# Mutations in an antibody Fv against a Pigmentiphaga litoralis DUF1488 family protein

Target, DUF1488 family protein: MTFDVTARPDAEGVSFRMHFPDGPGDARVTALVLKEYFGASGSPDTLLEAYRANFRAIHAVAQQKALRGGQAGVTVETGDLKEWEIKGAAGVD

Starting Fv, with VH and VL each numbered sequentially: VH: QVQLVESGPGRVKPSQTLSLTCTVSGDSISDGSNNWNWIRQPAGKELEWIGRINYSGKTFYNPSLKSRVTISVDRSKNEFSLTLNSVTAADTAVYFCGRLNEEPFRAYWGQGTLVTVSS VL: AIQMTQSPSTLSASVGDRVTITCRASQDYDLPLAWYQQKPGKAPKLLIYDSSSLQSGVPTRFSGSGSGTEFTLTISSLQPDDFASYYCQQTVLVTTFGRGTKVEIK

This is the structural model for those sequences.
């Protein structure tokens, strides 16, 4: 089983480390993203489980957000997922 | 052992609604982080992902089909379903259901069912 | 947005040939890539996951390699059972398949 061992849940989301173009860095995904997009029920354990099942998608969204904006401390929010859904289809339309 | 079986009508008239059901055995549709997918393939053409639904009911759709597609789950029957509205001949394809999880990556496919859209 | 470019679209080969199929992703999101084999009238069969990990029960003549934006599937010595279509796949919310490579008998 492959999963991100750096991930730490709290009441508001999951914090983790990932690779960015400039090297490793910190990131977060909000509890709302995990609930709305990845089926978490709300407790820290369920947030972590949802993150672990979906971390590659979350990392890709975080990387795209970092590329557009600043560097340190990217937080993946529901708007980023919605934007990815739309722009993920941009090459189709 | 996970098994998926597609069922539904083999023929649908243009402008009508295509409806298919995938019956799941060997796994609970409500378990864990499973992602339940529909994929189609017109004869001699490439695979086209239609969409998926996770165990909590959240759906993700191919943007090119999103306006016409609905995927739903019936937890009591351990099934998930596809509805595609306003079909045309371009929707003629073999339709597959699949459990395609991202982590750990595993893929289980049904055997597929041909749906023909014709008068 | 991820776009997958798979090449070649068709490949003619003989039993015993070394076959190489390529998929290129439009962007490097550090994503794993899956490879599937499909025979006419059948569902796709998973061959390789995580870009290079061999699925249980798949012959060792199949191997996957690559990272970033360029990935390859290699069949070291083509067998009669290997004449089929091959697809690559990545997923970020939306699942994307390559357009496929048909491996035909020469």
């Amino acid at each position: 089983m492959t999963f991100d061992v750096t991930a730490r849940p709290d009441a508001e989301g999951v914090s983790f480390r990932m690779h960015f173009p400039d090297g490793p860095g910190d990131a977060r995904v909000t509890a709302l993203v995990l609930k709305e997009y990845f089926g978490a029920s709300g407790s820290p354990d369920t947030l972590l489980e949802a993150y672990r099942a979906n971390f590659r998608a979350i990392h890709a969204v975080a990387q795209q957000k970092a590329l557009r904006g600043g560097q340190a401390g990217v937080t993946v929010e529901t708007g980023d997922l919605k934007e990815w859904e739309i722009k993920g289809a941009a090459g189709v339309d | 052992q996970v098994q998926l079986v597609e069922s539904g009508p083999g023929r649908v008239k243009p402008s009508q609604t295509l409806s298919l059901t995938c019956t799941v055995s060997g796994d609970s549709i409500s378990d864990g982080s499973n992602n339940w997918n529909w994929i189609r393939q017109p004869a001699g053409k490439e695979l086209e992902w239609i969409g998926r639904i996770n165990y909590s009911g959240k759906t993700f759709y191919n943007p090119s089909l999103k306006s016409r597609v609905t995927i739903s789950v019936d937890r009591s029957k351990n099934e998930f379903s596809l509805t595609l509205n306003s079909v045309t001949a371009a929707d003629t394809a073999v339709y597959f259901c699949g459990r395609l999880n991202e982590e750990p990556f595993r893929a289980y496919w049904g055997q597929g069912t041909l749906v023909t859209v014709s008068s | 947005a991820i776009q997958m470019t798979q090449s070649p679209s068709t490949l003619s080969a003989s039993v015993g040939d070394r076959v190489t199929i390529t998929c290129r992703a439009s962007q490097d999101y550090d994503l794993p890539l899956a490879w599937y084999q499909q025979k006419p009238g059948k569902a796709p069969k998973l061959l390789i996951y995580d870009s290079s990990s061999l699925q249980s029960g798949v012959p060792t003549r199949f191997s996957g390699s690559g990272s970033g934006t360029e990935f390859t599937l290699t069949i070291s010595s083509l067998q009669p059972d290997d004449f089929a279509s091959y697809y690559c796949q990545q997923t970020v919310l939306v699942t994307t398949f390559g357009r496929g490579t048909k491996v035909e008998i020469k």

All structures were predicted, and all effects on binding were computed from them rather than measured.

## VL p.Tyr29Leu

Predicted affinity class for VL p.Tyr29Leu: essentially unaltered. In CDR-L1, leucine kept the tyrosine's packing against target Ala60 and Trp84 and also reached Gln64, suggesting that this patch did not need an aromatic ring. VH Lys58 gained a salt bridge to target Glu85, while VH Pro63 left target Ala89. The starting design remained the current lead.

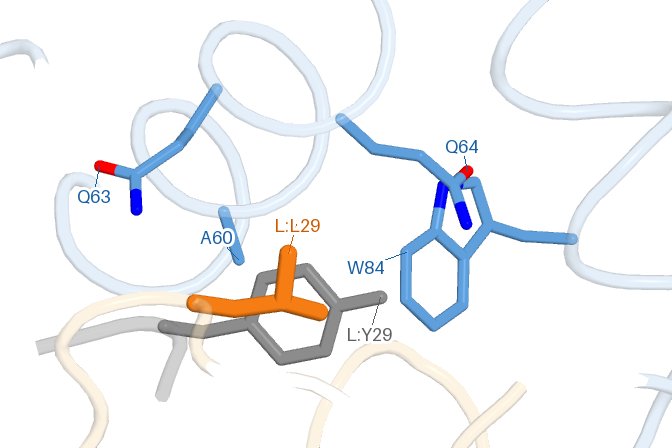
VL p.Tyr29Leu, with the old side chain gray, the new one orange, and target Ala60, Gln63, Gln64 and Trp84 blue. Only one of the repeated predictions is pictured each time, with dashes for its possible hydrogen bonds; the description keeps to bonds found in a majority of the models.

## VH p.Glu103Ile + VL p.Tyr29Ile + VL p.Asp30Tyr

VH p.Glu103Ile + VL p.Tyr29Ile + VL p.Asp30Tyr probably improved binding, according to the prediction. In CDR-H3, VH Glu103 had formed a salt bridge with target Arg56; isoleucine gave this up and packed against target Arg52 and Phe55. VL Ile29 lost the tyrosine's contacts, while VL Tyr30 reached target Gln63 where aspartate had made no lasting contact. Nonpolar packing may have repaid the lost charge pair, but the pose shifted and no mutation could be credited alone. This mutant became the current lead.

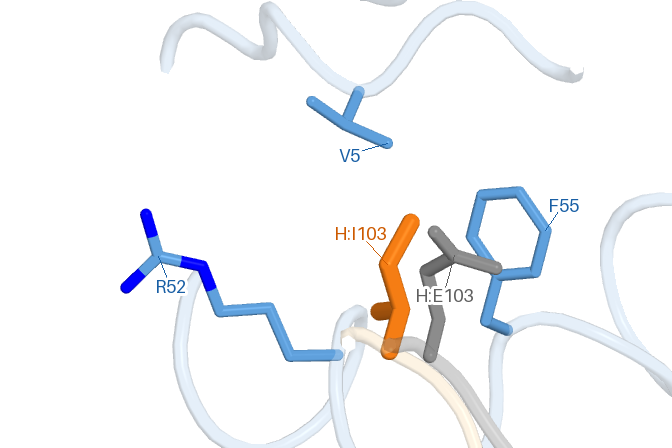
VH p.Glu103Ile near target Arg52 and Phe55, with the old binder laid onto the new pose.

## VH p.Gly32Arg + VH p.Glu102Val

Entry for VH p.Gly32Arg + VH p.Glu102Val. Predicted outcome: a large loss of affinity. VH Gly32 in CDR-H1 had grazed target Glu49 and Ala53, and VH Glu102 in CDR-H3 had hydrogen-bonded to the backbone of target Phe55 and Arg56. Valine's side chain cannot make such bonds, and arginine may have been too bulky, but no reliable complex emerged to test either idea. Both were dropped.

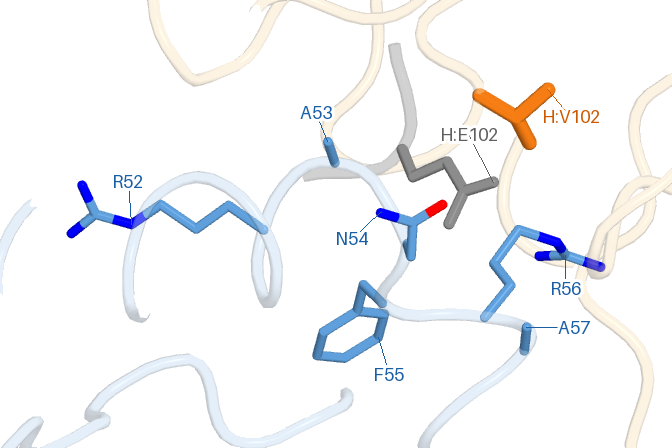
VH p.Glu102Val near target Arg52 to Ala57, with the mutant laid onto the earlier pose.

## VH p.Tyr61Lys + VL p.Leu33Phe

Predicted affinity class for VH p.Tyr61Lys + VL p.Leu33Phe: severely compromised. Neither original residue, in CDR-H2 and CDR-L1 respectively, had touched the target consistently, and the mutant could not be placed with confidence. Contacts did not explain the result, though loop support may have suffered. The current lead stood.

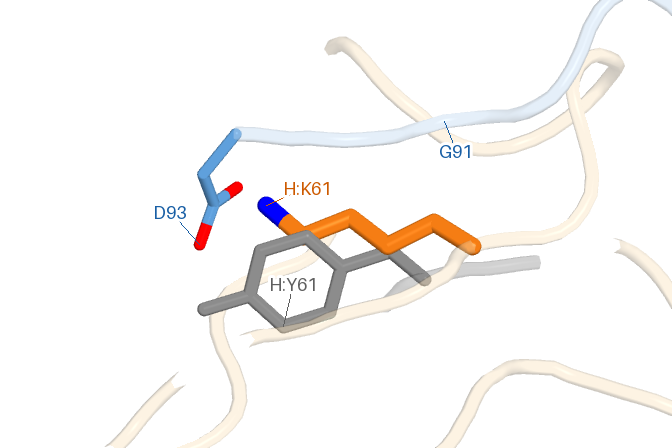
VH p.Tyr61Lys with target Gly91 and Asp93.

## VL p.Val92Phe

VL p.Val92Phe was predicted to impair binding greatly. The CDR-L3 valine had nestled against target Ala57, Ala60 and Trp84, and phenylalanine left no credible binding arrangement. As the only mutation, it suggested that this hydrophobic patch had room for a compact side chain but not a ring. Valine stayed.

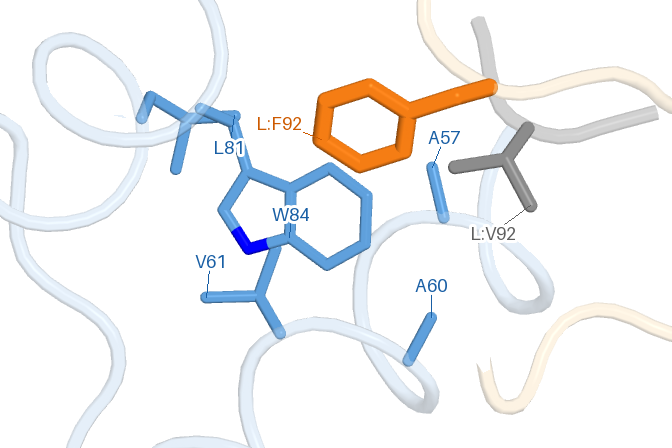
VL p.Val92Phe among target Ala57, Ala60, Val61, Leu81 and Trp84.

## VH p.Glu102Met + VL p.Leu31Trp + VL p.Val94Met

Entry for VH p.Glu102Met + VL p.Leu31Trp + VL p.Val94Met. Predicted outcome: a steep loss of affinity. Methionine removed the VH Glu102 carboxylate, while bulkier residues replaced VL Leu31, which had rested on target Ala60, and VL Val94, which had skimmed target Ala90. Crowding was plausible, but the pose was too uncertain to assign a cause. None was kept.

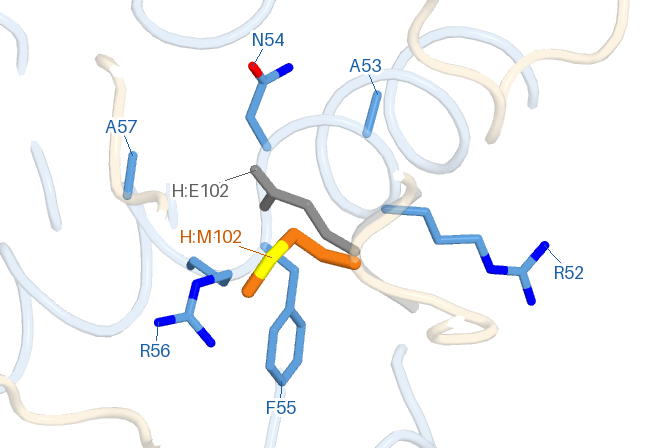
VH p.Glu102Met near target Arg52 to Ala57, with the mutant laid onto the earlier pose.

## VH p.Glu102Gly

Predicted affinity class for VH p.Glu102Gly: improved. Glycine gave up the glutamate's packing on target Asn54 and Arg56 but hydrogen-bonded to Arg56 through its own backbone. VH Phe105 now packed against that arginine and VL Ile2 against target Trp84, although VL Pro32 lost its backbone bond to Arg56. Removing the side chain may have let CDR-H3 settle closer to the helix, so its loss alone seemed unlikely to explain the valine and methionine mutants. This became the current lead.

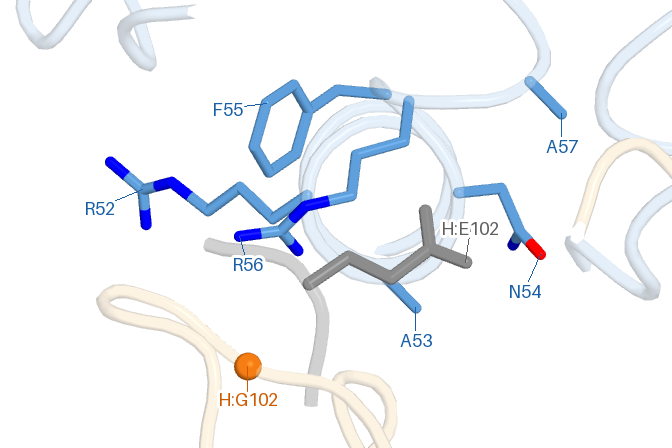
VH p.Glu102Gly beside target Arg52 to Ala57.

## VH p.Asn54Leu + VH p.Phe60Tyr + VL p.Pro32Tyr

VH p.Asn54Leu + VH p.Phe60Tyr + VL p.Pro32Tyr probably made little difference to predicted binding. In CDR-H2, VH Leu54 lost the asparagine's hydrogen bond to the backbone of target Phe38, and VH Tyr60 lost the phenylalanine's packing on that residue. VL Pro32 had touched target Met1 and Arg56; tyrosine instead lay against Phe55, Arg56 and His59, hydrogen-bonding to the histidine. Gains and losses appeared to cancel in a shifted pose, and the current lead stood.

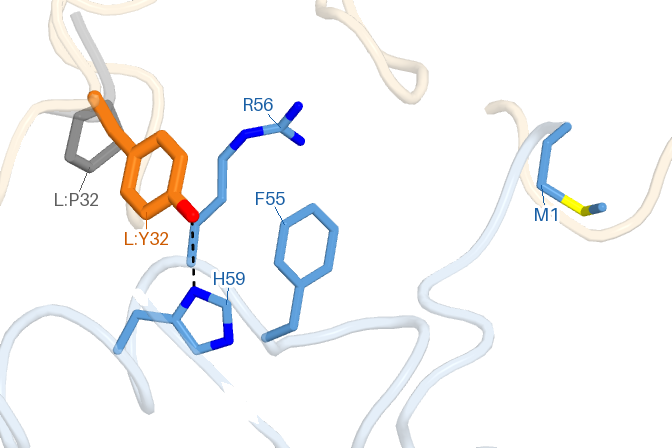
VL p.Pro32Tyr with target Met1, Phe55, Arg56 and His59.

## VH p.Ser56Ala + VH p.Pro104Thr

Entry for VH p.Ser56Ala + VH p.Pro104Thr. Predicted outcome: loss of affinity. VH Ser56 in CDR-H2 had hydrogen-bonded to the backbone of target Gly39, which alanine, lacking a hydroxyl, only brushed. VH Thr104 lost the proline's faint contact with target Arg56. The pose moved and the VH Gly102 bond to Arg56 disappeared, so weaker anchoring in both loops was a possible cause. The pair was set aside.

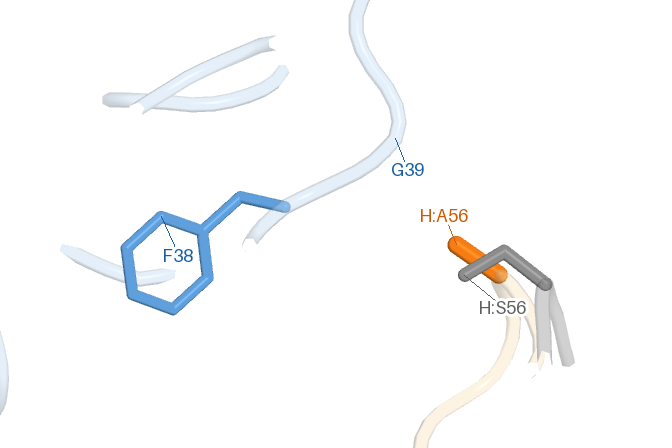
VH p.Ser56Ala near target Phe38 and Gly39, with the old binder laid onto the new pose.

## VH p.Tyr55Leu + VH p.Gly102Glu

Predicted affinity class for VH p.Tyr55Leu + VH p.Gly102Glu: heavily compromised. VH Leu55 lost the tyrosine's light contacts with target Gly39, Thr46 and Glu49. The restored VH Glu102 bonded to the backbone of target Phe55 and Arg56 and formed a salt bridge with Arg56. However, the pose shifted and CDR-H2 lost contacts with target Glu36, Phe38 and Gly39, which may have outweighed the charge pair. Neither mutation was kept.

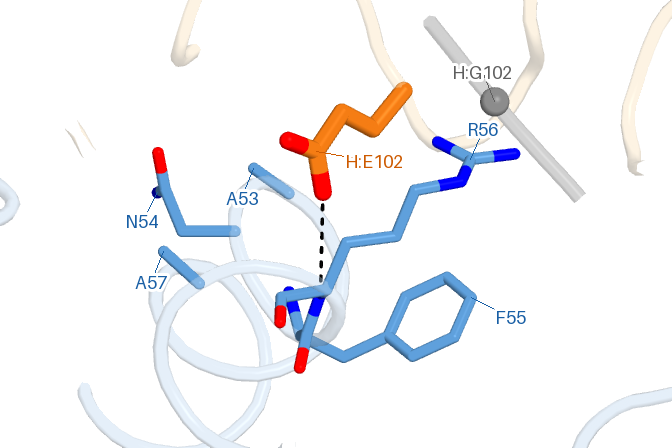
VH p.Gly102Glu beside target Ala53 to Ala57.

## VH p.Ser56His + VL p.Ile29Leu

VH p.Ser56His + VL p.Ile29Leu was expected to impair binding sharply. VH Ser56 had fitted against target Gly39, and VL Ile29 had lightly touched target Ala60 and Trp84. The mutant had no dependable pose. Since VL Leu29 had been tolerated in the starting design, histidine's bulk was the likelier, though unproven, cause. The current lead was retained.

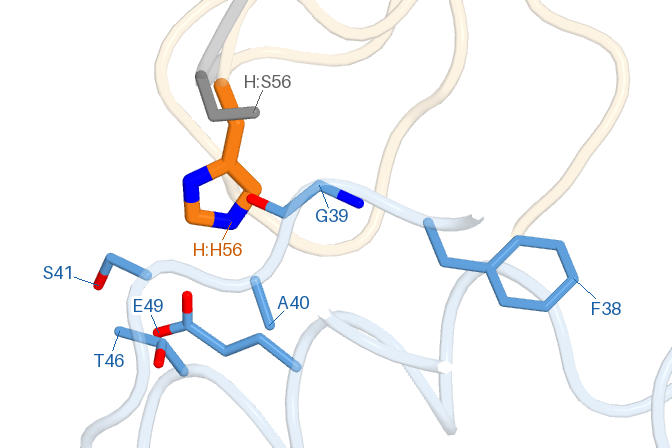
VH p.Ser56His near target Phe38 to Ser41, Thr46 and Glu49.

## VH p.Gly102Asn + VL p.Pro32Gln + VL p.Val94Met

Entry for VH p.Gly102Asn + VL p.Pro32Gln + VL p.Val94Met. Predicted outcome: a major loss of affinity. VH Asn102 traded the glycine's bond to target Arg56 for one to the Ala53 backbone. VL Gln32 kept the proline's contact with target Arg56 but not Met1, and VL Met94 just reached Arg56. VL Asp50 stopped packing on that arginine, and VL Leu93 on target Phe38. Extra bulk around the arginine may have loosened the fit. All were discarded.

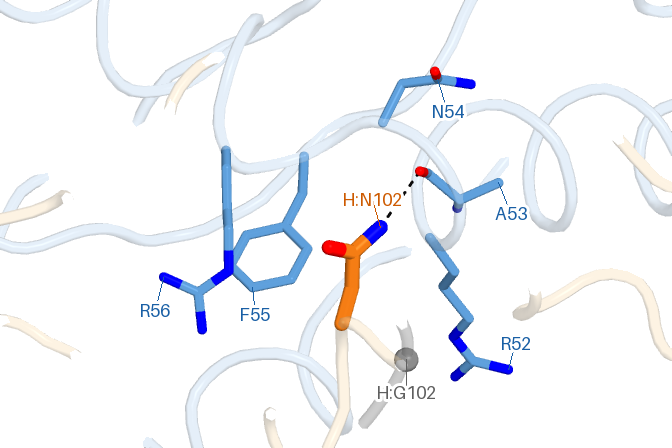
VH p.Gly102Asn beside target Arg52 to Arg56.

## VH p.Lys58Val + VL p.Pro32Val

Predicted affinity class for VH p.Lys58Val + VL p.Pro32Val: improved. VH Lys58 in CDR-H2 had bonded to the backbone of target Glu36 and packed on Tyr37 and Gly39; valine only skimmed this stretch. VL Val32 kept the proline's contact with target Arg56 but left Met1. These thinner contacts did not explain the gain, although avoiding partial burial of a flexible, charged lysine might have helped. This mutant became the current lead.

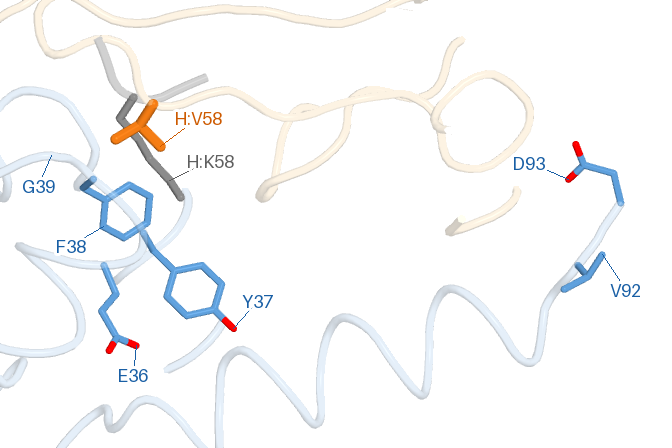
VH p.Lys58Val with target Glu36 to Gly39, Val92 and Asp93.

## VL p.Tyr49Phe + VL p.Asp50Ala

VL p.Tyr49Phe + VL p.Asp50Ala probably impaired binding severely, by prediction. Framework VL Tyr49 had only grazed target Arg56, whereas VL Asp50 in CDR-L2 had formed a salt bridge with it and packed on target Met1. No trustworthy complex was obtained. Losing the arginine's charge partner seemed more serious than losing the tyrosine hydroxyl, but the two were not separated. Both were dropped.

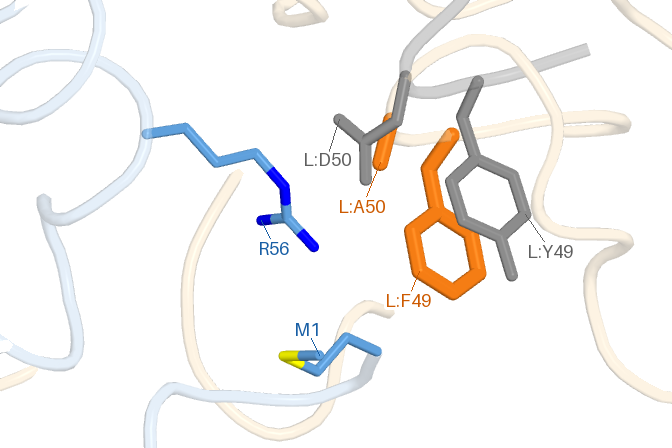
VL p.Tyr49Phe + VL p.Asp50Ala with target Met1 and Arg56.

## VH p.Ser56Gln + VH p.Gly102Asp + VL p.Asp50Gly

Entry for VH p.Ser56Gln + VH p.Gly102Asp + VL p.Asp50Gly. Predicted outcome: a large loss of affinity. VH Gln56 packed on target Gly39 as serine had, but VH Asn54 lost its bond to the target Phe38 backbone. VL Gly50 gave up the salt bridge to target Arg56, and VH Asp102 formed one in place of the glycine's backbone bond. Moving the acid to CDR-H3 apparently could not make up for the losses. The current lead stood.

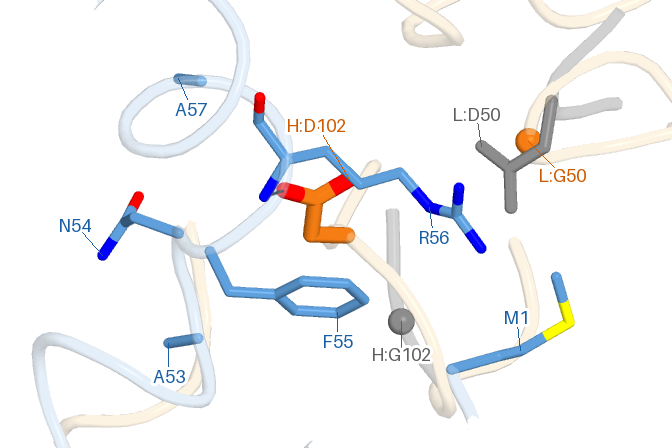
VH p.Gly102Asp + VL p.Asp50Gly with target Met1 and Ala53 to Ala57.

## VH p.Asn35His + VH p.Ser56Ala + VH p.Ala107Ser

Predicted affinity class for VH p.Asn35His + VH p.Ser56Ala + VH p.Ala107Ser: improved. In CDR-H1, VH Asn35 had scarcely reached target Asn54, whereas histidine hydrogen-bonded to it. VH Ala56 preserved the packing on target Gly39; serine had no longer been hydrogen-bonding there, perhaps making its hydroxyl dispensable. VH position 107 stayed out of contact, and VL Asp28 gained packing on target Leu67. The histidine bond was a plausible contributor, though not isolated. All three entered the current lead.

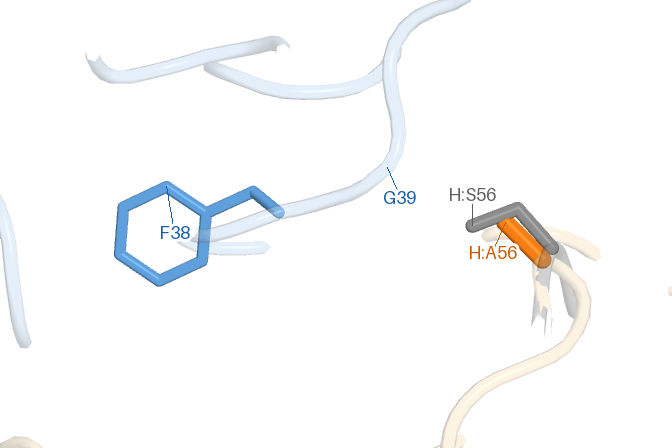
VH p.Ser56Ala beside target Phe38 and Gly39.

## VH p.Gly32Ser + VH p.Pro104Thr

VH p.Gly32Ser + VH p.Pro104Thr was predicted to improve binding. VH Ser32 lightly touched target Glu49 as well as Ala53, and VH Thr104 grazed target Arg56 as proline had. Nearby, VH His35 gained a bond to the target Ala53 backbone, while VH Ile103 exchanged target Phe55 for Arg52 and bonded through its backbone to Arg56. The benefit therefore seemed indirect, perhaps from adjusted loop shapes. VH Ala56 and Thr104, unfavorable together earlier, were accommodated in this background. Both mutations were kept.

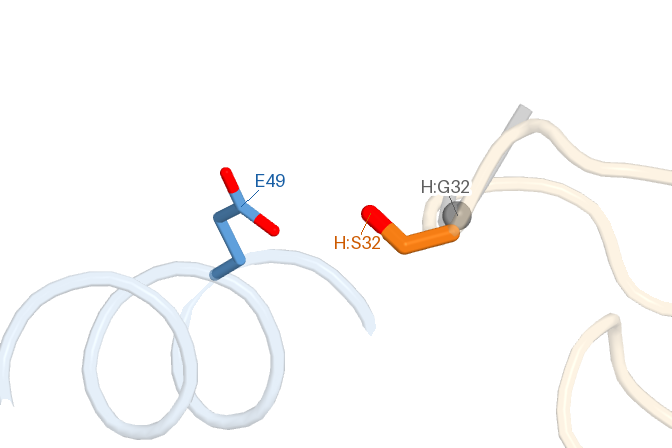
VH p.Gly32Ser near target Glu49.

## The final design

The last mutant was the best overall, with a confidently modelled interface and far better predicted binding than the start. It carried VH p.Gly32Ser + p.Asn35His + p.Ser56Ala + p.Lys58Val + p.Glu102Gly + p.Glu103Ile + p.Pro104Thr + p.Ala107Ser and VL p.Tyr29Ile + p.Asp30Tyr + p.Pro32Val.

Final sequence: VH: QVQLVESGPGRVKPSQTLSLTCTVSGDSISDSSNHWNWIRQPAGKELEWIGRINYAGVTFYNPSLKSRVTISVDRSKNEFSLTLNSVTAADTAVYFCGRLNGITFRSYWGQGTLVTVSS VL: AIQMTQSPSTLSASVGDRVTITCRASQDIYLVLAWYQQKPGKAPKLLIYDSSSLQSGVPTRFSGSGSGTEFTLTISSLQPDDFASYYCQQTVLVTTFGRGTKVEIK

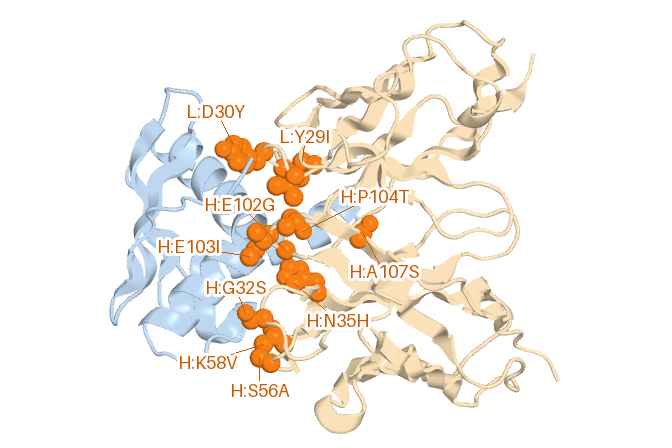
The final complex, with the target pale blue, the binder pale orange, and side chains differing from the start as orange spheres.

## What the predictions favored

At target Arg56, the predictions favored an acid at VL 50, packing from VL Val32 and VH Phe105, and backbone hydrogen bonds from VH Gly102 and Ile103. Glycine was the preferred residue at VH 102, and VH His35 supplied hydrogen bonds to nearby target Ala53 and Asn54.

The hydrophobic surface around target Trp84 suited aliphatic side chains at VL 2, 29, 92 and 93. VL Tyr30 offered a broad ring to target Met1, Met18, His59, Ala60 and Gln63. Target Tyr37 to Gly39 suited backbone-binding polar groups from VH Asn54 and Tyr55, a small residue at VH 56, and nonpolar packing from VH Val58 and Phe60.

The clearest thing to avoid was a bulky ring at VL 92. With less certainty, because the mutations came in combination, the predictions also disfavored removing VL Asp50, enlarging VH 56, and restoring a side chain at VH 102, even one that formed a salt bridge.